The target is a STAS domain-containing protein from Streptomyces.

Target sequence: MSLPNHPVDTDADAGPIVIPLAEIVDLANAERVHDDLRRLLRSAGTRVAIVDLRTPCLTAAAVGVLEQTQALADRLGVRLLVVAPHRLTRHVLRVTAADVYLAVHPDLLSALREAAAD

Starting binder sequence: SRREELVALSRLAQRRYMELADRYPESGDDDEDLDLDDPEVRVILAVAFEMGALAADFDEEKFDRLERQVREAAERGSPYTAELLPLFERVRR

A model of the two together, with the target as the first chain:
């Protein structure tokens, strides 16, 4: 019996996926964005996912999507990291207390360093 | 409709947020540069953050609070917040 054409779910070979989020998330697109993130998390075969917030604007809908994505990541055993390069974005995450449950990093390199650590 | 006016208000606030973000460039230390006491910063962030949610589930007390904050900032001469006031008025109609 061979399993070589389906990935082993261990594995150090599965590097982190980086998911760029370039659009402002609001009421009109939040459901679609969440569905996309959910699909990527379920299909990637990775232990670490990095959401890279490429727009500085963060709304309540965006925080809600990130919270739901974190909850899914926890259920899947995927470590979710959030990159928020803009100072205003990090400020919003802090004053809303989202950074209590999201692992927020100021740049992709910082997130990749955490992803490489056990 | 009220929902349409709240969406329009949210969109303008998001544009002002993006313009504000240009004044706070991406690089630099986390602990530096952001003036939490600047009413323009606080008000723009609050309206951009909350107005979409108000379009889905209107809360008059929260809407009134945001309008007061916008009016106070506009009275201090913030041009970005003054443009929001007419849209608040449309929602009330």
């Amino acid at each position: 019996m061979s399993l070589p054409n389906h990935p082993v779910d261990t594995d150090a070979d599965a590097g982190p996926i980086v998911i760029p989020l370039a659009e402002i998330v609001d009421l009109a697109n939040a459901e679609r964005v969440h569905d996309d993130l959910r699909r990527l998390l379920r299909s990637a075969g990775t232990r670490v996912a990095i959401v890279d917030l490429r727009t500085p604007c963060l709304t309540a809908a965006a925080v809600g999507v990130l919270e739901q994505t974190q909850a899914l990541a926890d259920r899947l055993g995927v470590r979710l990291l959030v990159v928020a390069p803009h100072r205003l974005t990090r400020h919003v995450l802090r004053v809303t207390a989202a950074d209590v449950y999201l692992a927020v990093h100021p740049d992709l390199l910082s997130a990749l360093r955490e992803a490489a650590a056990d | 409709s009220r929902r349409e006016e709240l969406v329009a208000l949210s969109r303008l606030a998001q544009r002002r947020y993006m313009e504000l973000a240009d004044r706070y460039p991406e690089s630099g230390d986390d602990d530096e540069d952001l003036d939490l006491d600047d009413p323009e910063v606080r008000v723009i962030l609050a309206v951009a953050f909350e107005m979409g949610a108000l379009a889905a589930d209107f809360d008059e007390e929260k809407f009134d609070r945001l309008e007061r904050q916008v009016r106070e900032a506009a009275e201090r001469g913030s041009p970005y917040t003054a443009e929001l006031l007419p849209l608040f008025e449309r929602v009330r109609r």

All structures and binding effects described here are predicted by computation, not measured in a laboratory.

## Trial 1

Problem: In the binder's third helix, Val43 makes no steady target contact, while Phe49 packs against target Thr59, Ala60, Val63, Val92 and Thr96 and forms a backbone hydrogen bond with Ala60. Does Val43Ala + Phe49Tyr strengthen predicted binding?

Solution: Yes, predicted binding strengthens, and both replacements are carried forward. Tyr49 keeps the same contacts, Ala43 stays off the interface, and binder Glu32 gains a backbone hydrogen bond to target Arg87. Neither replacement can be credited alone.

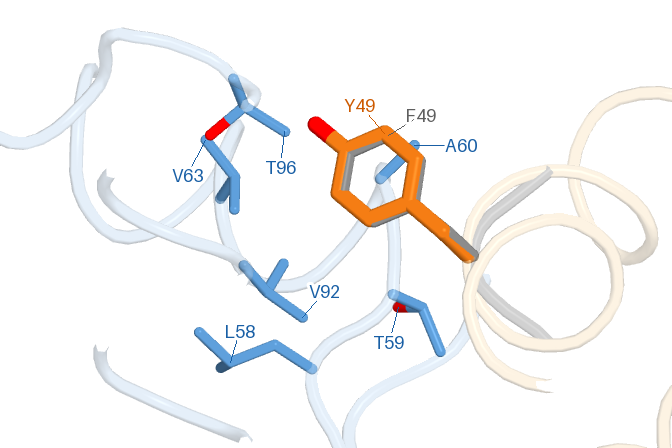
Phe49Tyr near target Thr59, Ala60, Val63, Val92 and Thr96, with the old side chain gray, the new one orange and target residues blue. Each close-up shows one of several predicted models, with close polar atoms joined by dashes; the text counts only contacts that most of the models share.

## Trial 2

Problem: Binder loop residue Tyr24 rests against target Arg87, and Tyr49 occupies the patch around target Val63 and Val92. Would Tyr24Gln + Tyr49Met be predicted to bind better or worse than the best design so far?

Solution: Far worse, and the model cannot place the binder reliably. Losing broad aromatic packing surfaces is a plausible cause, though either replacement could be responsible.

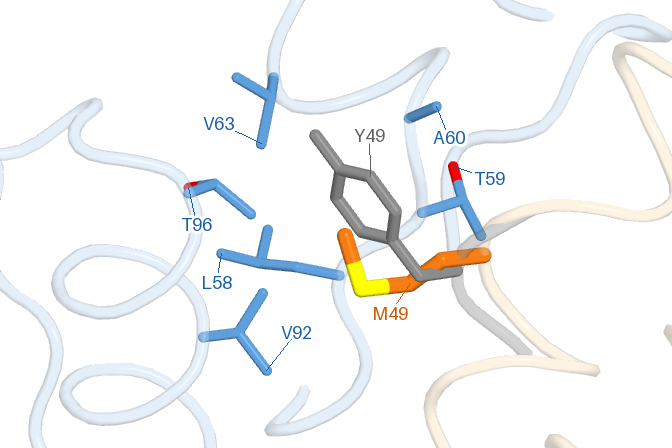
Tyr49Met, overlaid on the earlier design's pose, near target Ala60, Val63 and Val92.

## Trial 3

Problem: Tyr17, in the binder's first helix, hydrogen-bonds to the backbone of target Pro56 and lies against Pro56, Cys57, Leu88 and Val92. What happens to predicted binding with Tyr17Val?

Solution: Predicted binding increases, and this becomes the best design so far. Val17 packs only against Cys57. Binder Glu26 gains a hydrogen bond to target His86 and binder Leu45 reaches Leu88, while Glu32 loses its backbone bond to Arg87. A compact, nonpolar side chain may let its neighbors settle more closely.

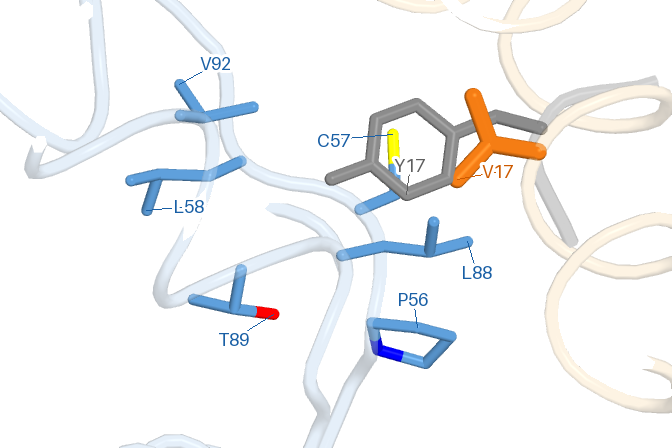
Tyr17Val near target Pro56, Cys57, Leu88 and Val92.

## Trial 4

Problem: Met18, in the binder's first helix, packs against target Ile24 and Pro56. Does Met18Val strengthen predicted binding?

Solution: No, it stays about the same, so Met18 remains. The shorter valine only grazes those residues, suggesting that close packing here is dispensable.

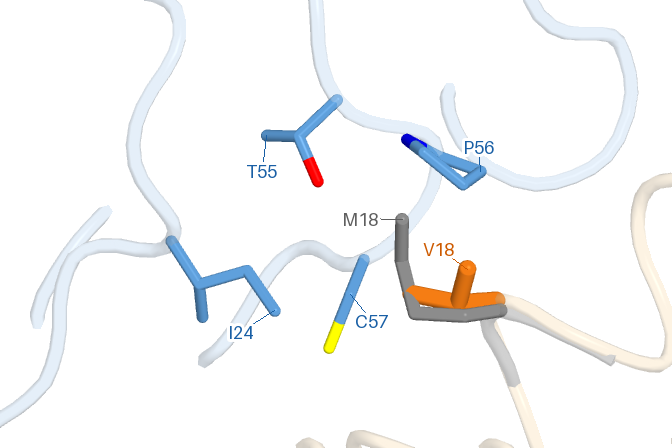
Met18Val near target Ile24 and Pro56.

## Trial 5

Problem: Binder loop residue Asp29 has no lasting contact with the target. Would Asp29Gln be expected to bind better or worse than the best design so far?

Solution: Neither; the prediction is about the same, and Asp29 stays. Glutamine also makes no steady contact, so the lost charge probably matters little.

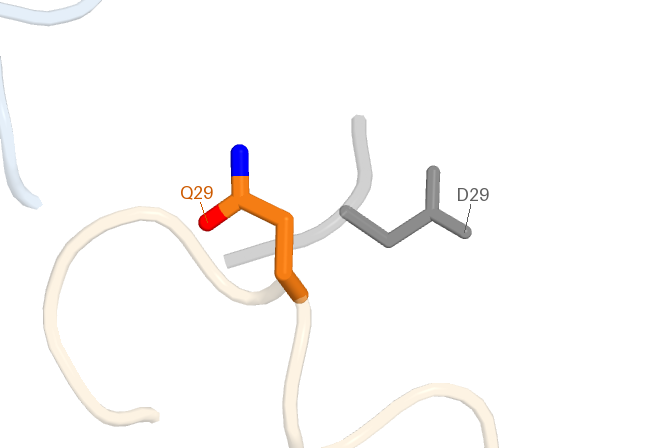
Asp29Gln, with the old binder overlaid on the new pose and no target residue near enough to draw.

## Trial 6

Problem: Binder loop residue Glu26 lies against target Pro85 and His86 and hydrogen-bonds to His86. What happens to predicted binding with Glu26Arg?

Solution: Predicted binding stays put, and Glu26 is kept. Arginine preserves the packing without the hydrogen bond, and binder Val17 picks up target Pro56. A long side chain of either charge seems to serve.

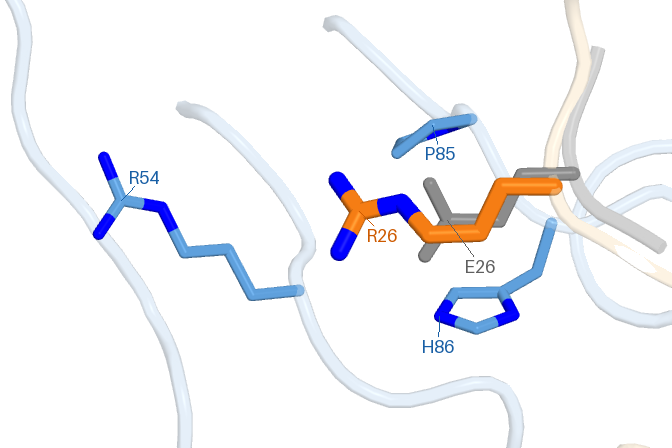
Glu26Arg near target Arg54, Pro85 and His86.

## Trial 7

Problem: Binder Val17 packs against target Cys57, while Arg42, in the binder's third helix, has no steady partner on the target. Does Val17Gln + Arg42Gln strengthen predicted binding?

Solution: No, predicted binding gets much weaker, and the pair is dropped. Gln17 keeps the Cys57 contact and hydrogen-bonds to the backbone of target Pro56, while Gln42 bonds to target His91. These bonds may not repay the cost of taking polar groups out of water.

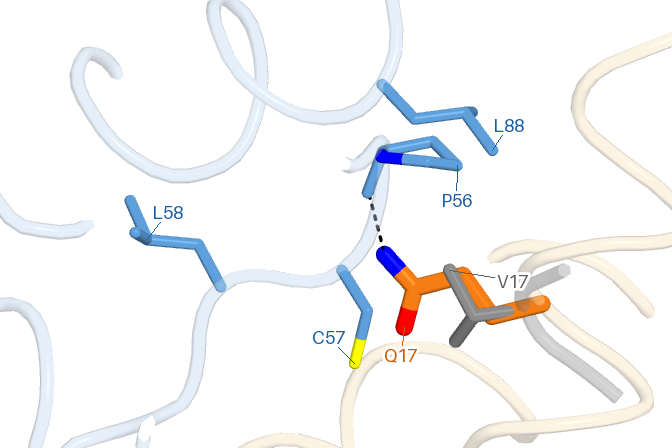
Val17Gln near target Pro56, Cys57 and Leu88.

## Trial 8

Problem: Binder Tyr49 covers target Thr59, Ala60, Val63, Val92 and Thr96, with a backbone bond to Ala60. Would Tyr49Phe be predicted to bind better or worse than the best design so far?

Solution: Neither; about the same, so Tyr49 stays. Phenylalanine keeps all those contacts, and binder Val17 adds target Pro56. The hydroxyl appears unnecessary, hinting that Val43Ala mattered in trial 1, although it is never tested alone.

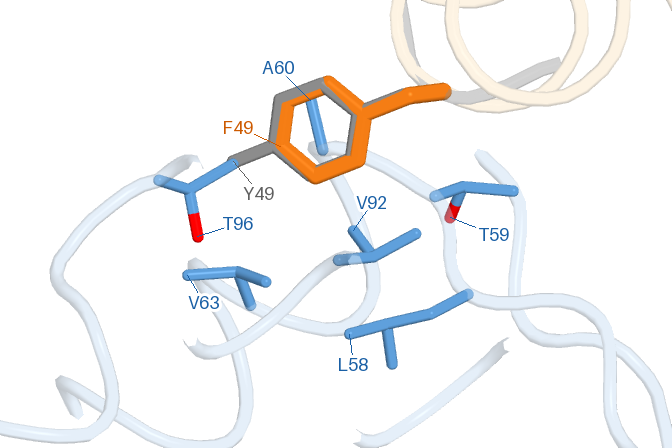
Tyr49Phe near target Thr59, Ala60, Val63, Val92 and Thr96.

## Trial 9

Problem: Ala48, in the binder's third helix, lightly brushes target Cys57 and Thr59. What happens to predicted binding with Ala48Tyr?

Solution: Predicted binding decreases sharply, and Ala48 is retained. No dependable bound arrangement emerges. There is probably too little room for a large ring between this helix and the target loop.

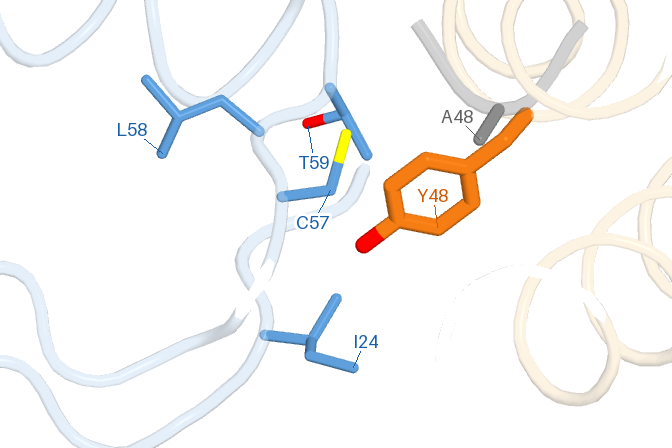
Ala48Tyr near target Ile24, Cys57, Leu58 and Thr59.

## Trial 10

Problem: Leu34, in the binder's second helix, just reaches target Arg94. Does Leu34Phe strengthen predicted binding?

Solution: No, it stays about the same, and Leu34 remains. The ring only skims target Arg87 and His91, apparently trading one marginal contact for others.

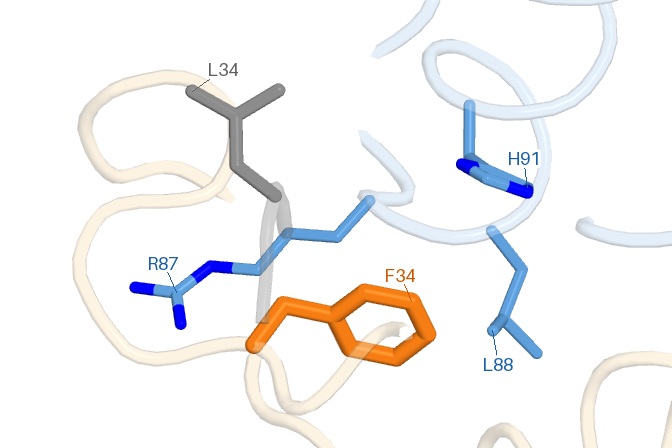
Leu34Phe near target Arg87, Leu88 and His91, with the old binder overlaid on the new pose.

## Trial 11

Problem: Binder Val17 sits against target Cys57, and Asp33, in the binder's second helix, grazes target Arg87 and Arg94. Would Val17Gln + Asp33Arg be expected to bind better or worse than the best design so far?

Solution: Far worse in the prediction, so neither is kept. Gln17 again touches Cys57 and bonds to the backbone of target Pro56, while Arg33 only brushes Arg87. Suspicion falls on Gln17, shared with trial 7, but a positive charge beside target arginines could also hurt.

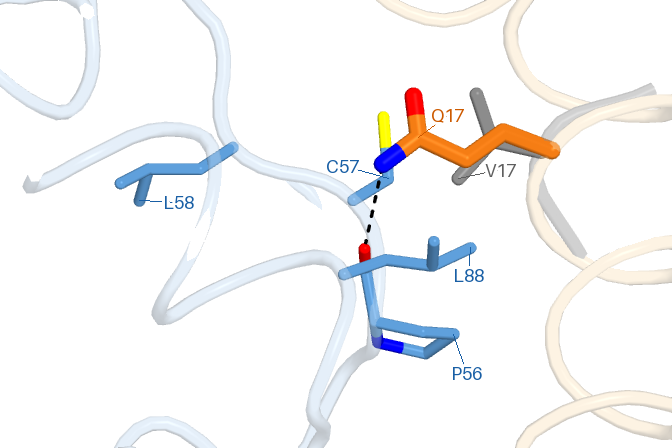
Val17Gln near target Pro56, Cys57, Leu58 and Leu88.

## Trial 12

Problem: Binder loop residue Leu36 packs against target His91. What happens to predicted binding with Leu36Asn?

Solution: Predicted binding holds steady, and Leu36 stays. Asparagine hardly reaches His91, while binder Val17 gains target Pro56. The leucine's packing seems to contribute little.

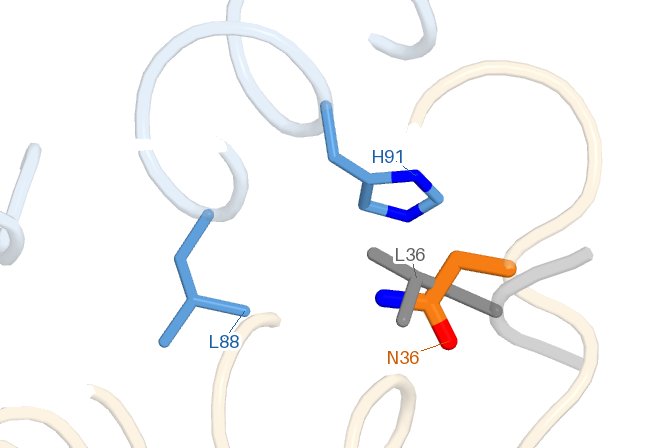
Leu36Asn near target Leu88 and His91.

## Trial 13

Problem: Val41, in the binder's third helix, makes glancing contact with target Leu88. Does Val41Asp strengthen predicted binding?

Solution: No, it is about the same, so Val41 is kept. Aspartate has no steady target contact, while binder Leu34 and Asp35 gain backbone hydrogen bonds to target His91 and Arg87, respectively. The new charge is probably tolerated because it stays at the periphery.

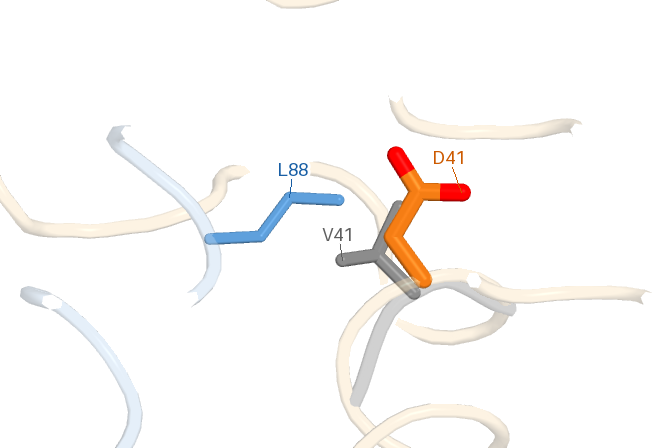
Val41Asp near target Leu88.

## Trial 14

Problem: Gln14, in the binder's first helix, lies against target Ile24 and Cys57. Would Gln14Gly be predicted to bind better or worse than the best design so far?

Solution: Far worse, so Gln14 remains. Glycine scarcely touches Cys57, and binder Met18 loses Ile24 too, although Val17 gains target Pro56. Removing the side chain likely uncovers this nonpolar patch, and glycine may also loosen the helix.

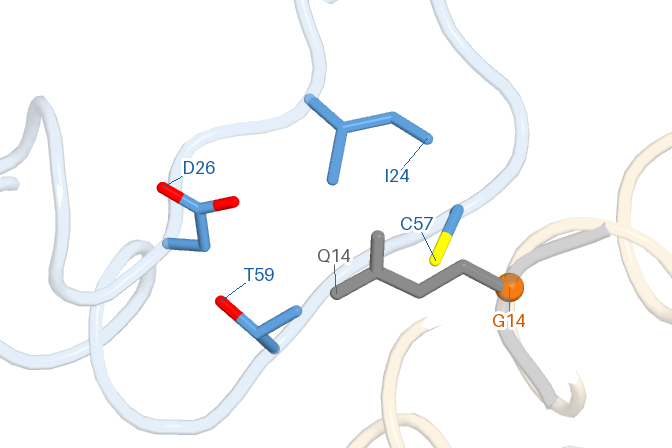
Gln14Gly near target Ile24, Asp26, Cys57 and Thr59.

## Trial 15

Problem: Binder Val17 packs against target Cys57, and binder Ala48 brushes Cys57 and Thr59. What happens to predicted binding with Val17Gln + Ala48Val?

Solution: Predicted binding decreases, and the pair is discarded. Both new residues pack against Cys57, Gln17 bonds to the backbone of target Pro56, and binder Met18 loses target Ile24. Every variant with Gln17 has now fared worse, suggesting that its polar amide fits poorly here. The separate effect of Val48 is unknown.

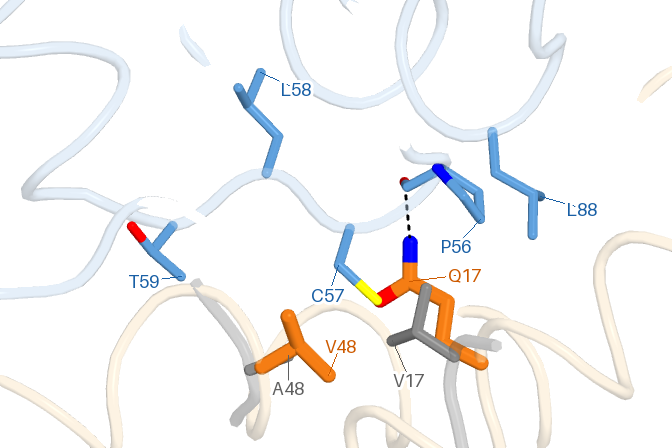
Val17Gln + Ala48Val near target Pro56, Cys57, Thr59 and Leu88.

## Trial 16

Problem: Ala21, in the binder's first helix, rests on target Pro56. Does Ala21Gly strengthen predicted binding?

Solution: No, it stays about the same, and Ala21 is retained. Glycine only grazes target Pro56 and Leu88, but binder Arg11 forms a salt bridge with target Asp26, and binder Met18 reaches target Thr55. These gains may offset the lost methyl group.

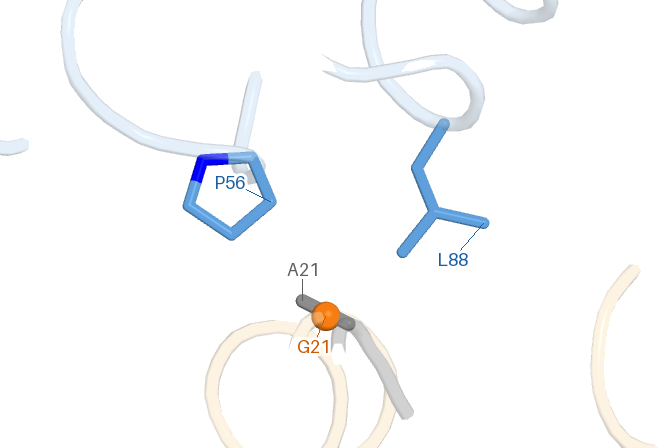
Ala21Gly near target Pro56 and Leu88.

## Trial 17

Problem: Binder Asp33 lightly touches target Arg87 and Arg94. Would Asp33Glu be expected to bind better or worse than the best design so far?

Solution: Neither; the prediction is about the same, so Asp33 stays. The longer glutamate forms a salt bridge with Arg94, but water may compete well enough to cancel the benefit.

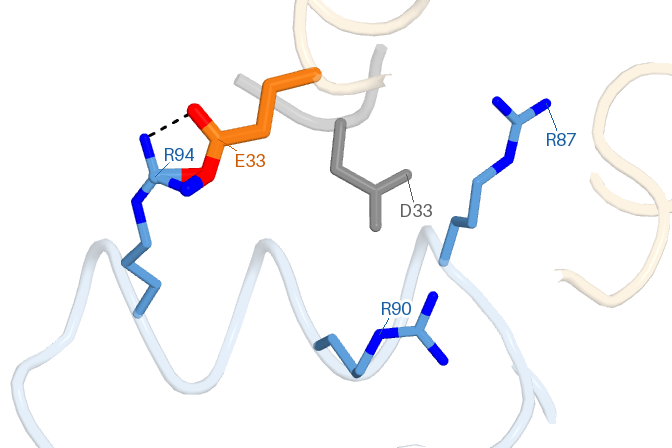
Asp33Glu near target Arg87, Arg90 and Arg94.

## Trial 18

Problem: Binder Leu34 grazes target Arg94, and binder Leu36 lies against target His91. What happens to predicted binding with Leu34Phe + Leu36Lys?

Solution: Predicted binding stays put, and neither replacement is adopted. Phe34 packs against target Arg87, Leu88 and His91, and Lys36 keeps the His91 contact. The contacts do not explain why the extra packing brings no gain.

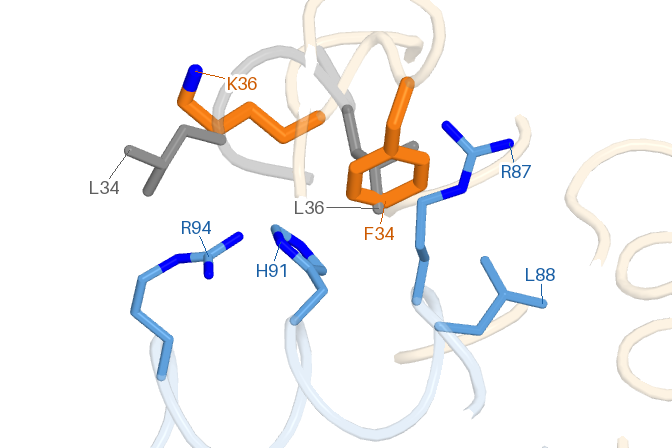
Leu34Phe + Leu36Lys near target Arg87, Leu88, His91 and Arg94, with the old binder overlaid on the new pose.

## What the target wants

The best design overall comes from trial 3 and carries Tyr17Val + Val43Ala + Phe49Tyr. It is predicted to bind better than the starting binder, with a confidently modelled interface.

Final binder sequence: SRREELVALSRLAQRRVMELADRYPESGDDDEDLDLDDPEVRAILAVAYEMGALAADFDEEKFDRLERQVREAAERGSPYTAELLPLFERVRR

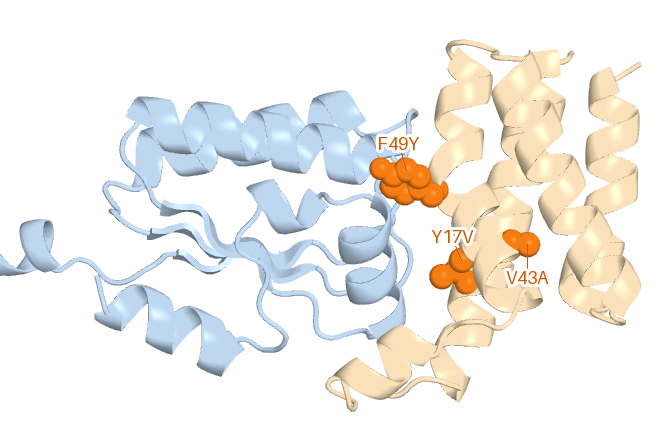
The whole final complex, with the target pale blue, the binder pale orange and side chains that differ from the start as orange spheres.

The predictions favor a binder that covers the target around Ile24, Pro56 and Cys57, with a substantial side chain such as glutamine at binder position 14 and a compact, nonpolar valine at 17. They also favor an aromatic ring at 49, phenylalanine or tyrosine, over target Ala60, Val63 and Val92, beside a small residue at 48. Binder Leu45 against target Leu88, His91 and Val92, and binder Ala56 against target Leu27, extend this packing but are untested.

Binder Asp30 and Glu32, also untested, form salt bridges with target Arg90 and Arg87, respectively. Binder positions 18, 21, 26, 29, 33, 34, 36 and 41 each accept some change with little predicted effect.

The predictions argue against glycine at 14, tyrosine at 48, removing the rings at 24 and 49 together, and probably glutamine at 17. Across these trials, they favor a good fit on the nonpolar patches over simply adding hydrogen bonds or salt bridges.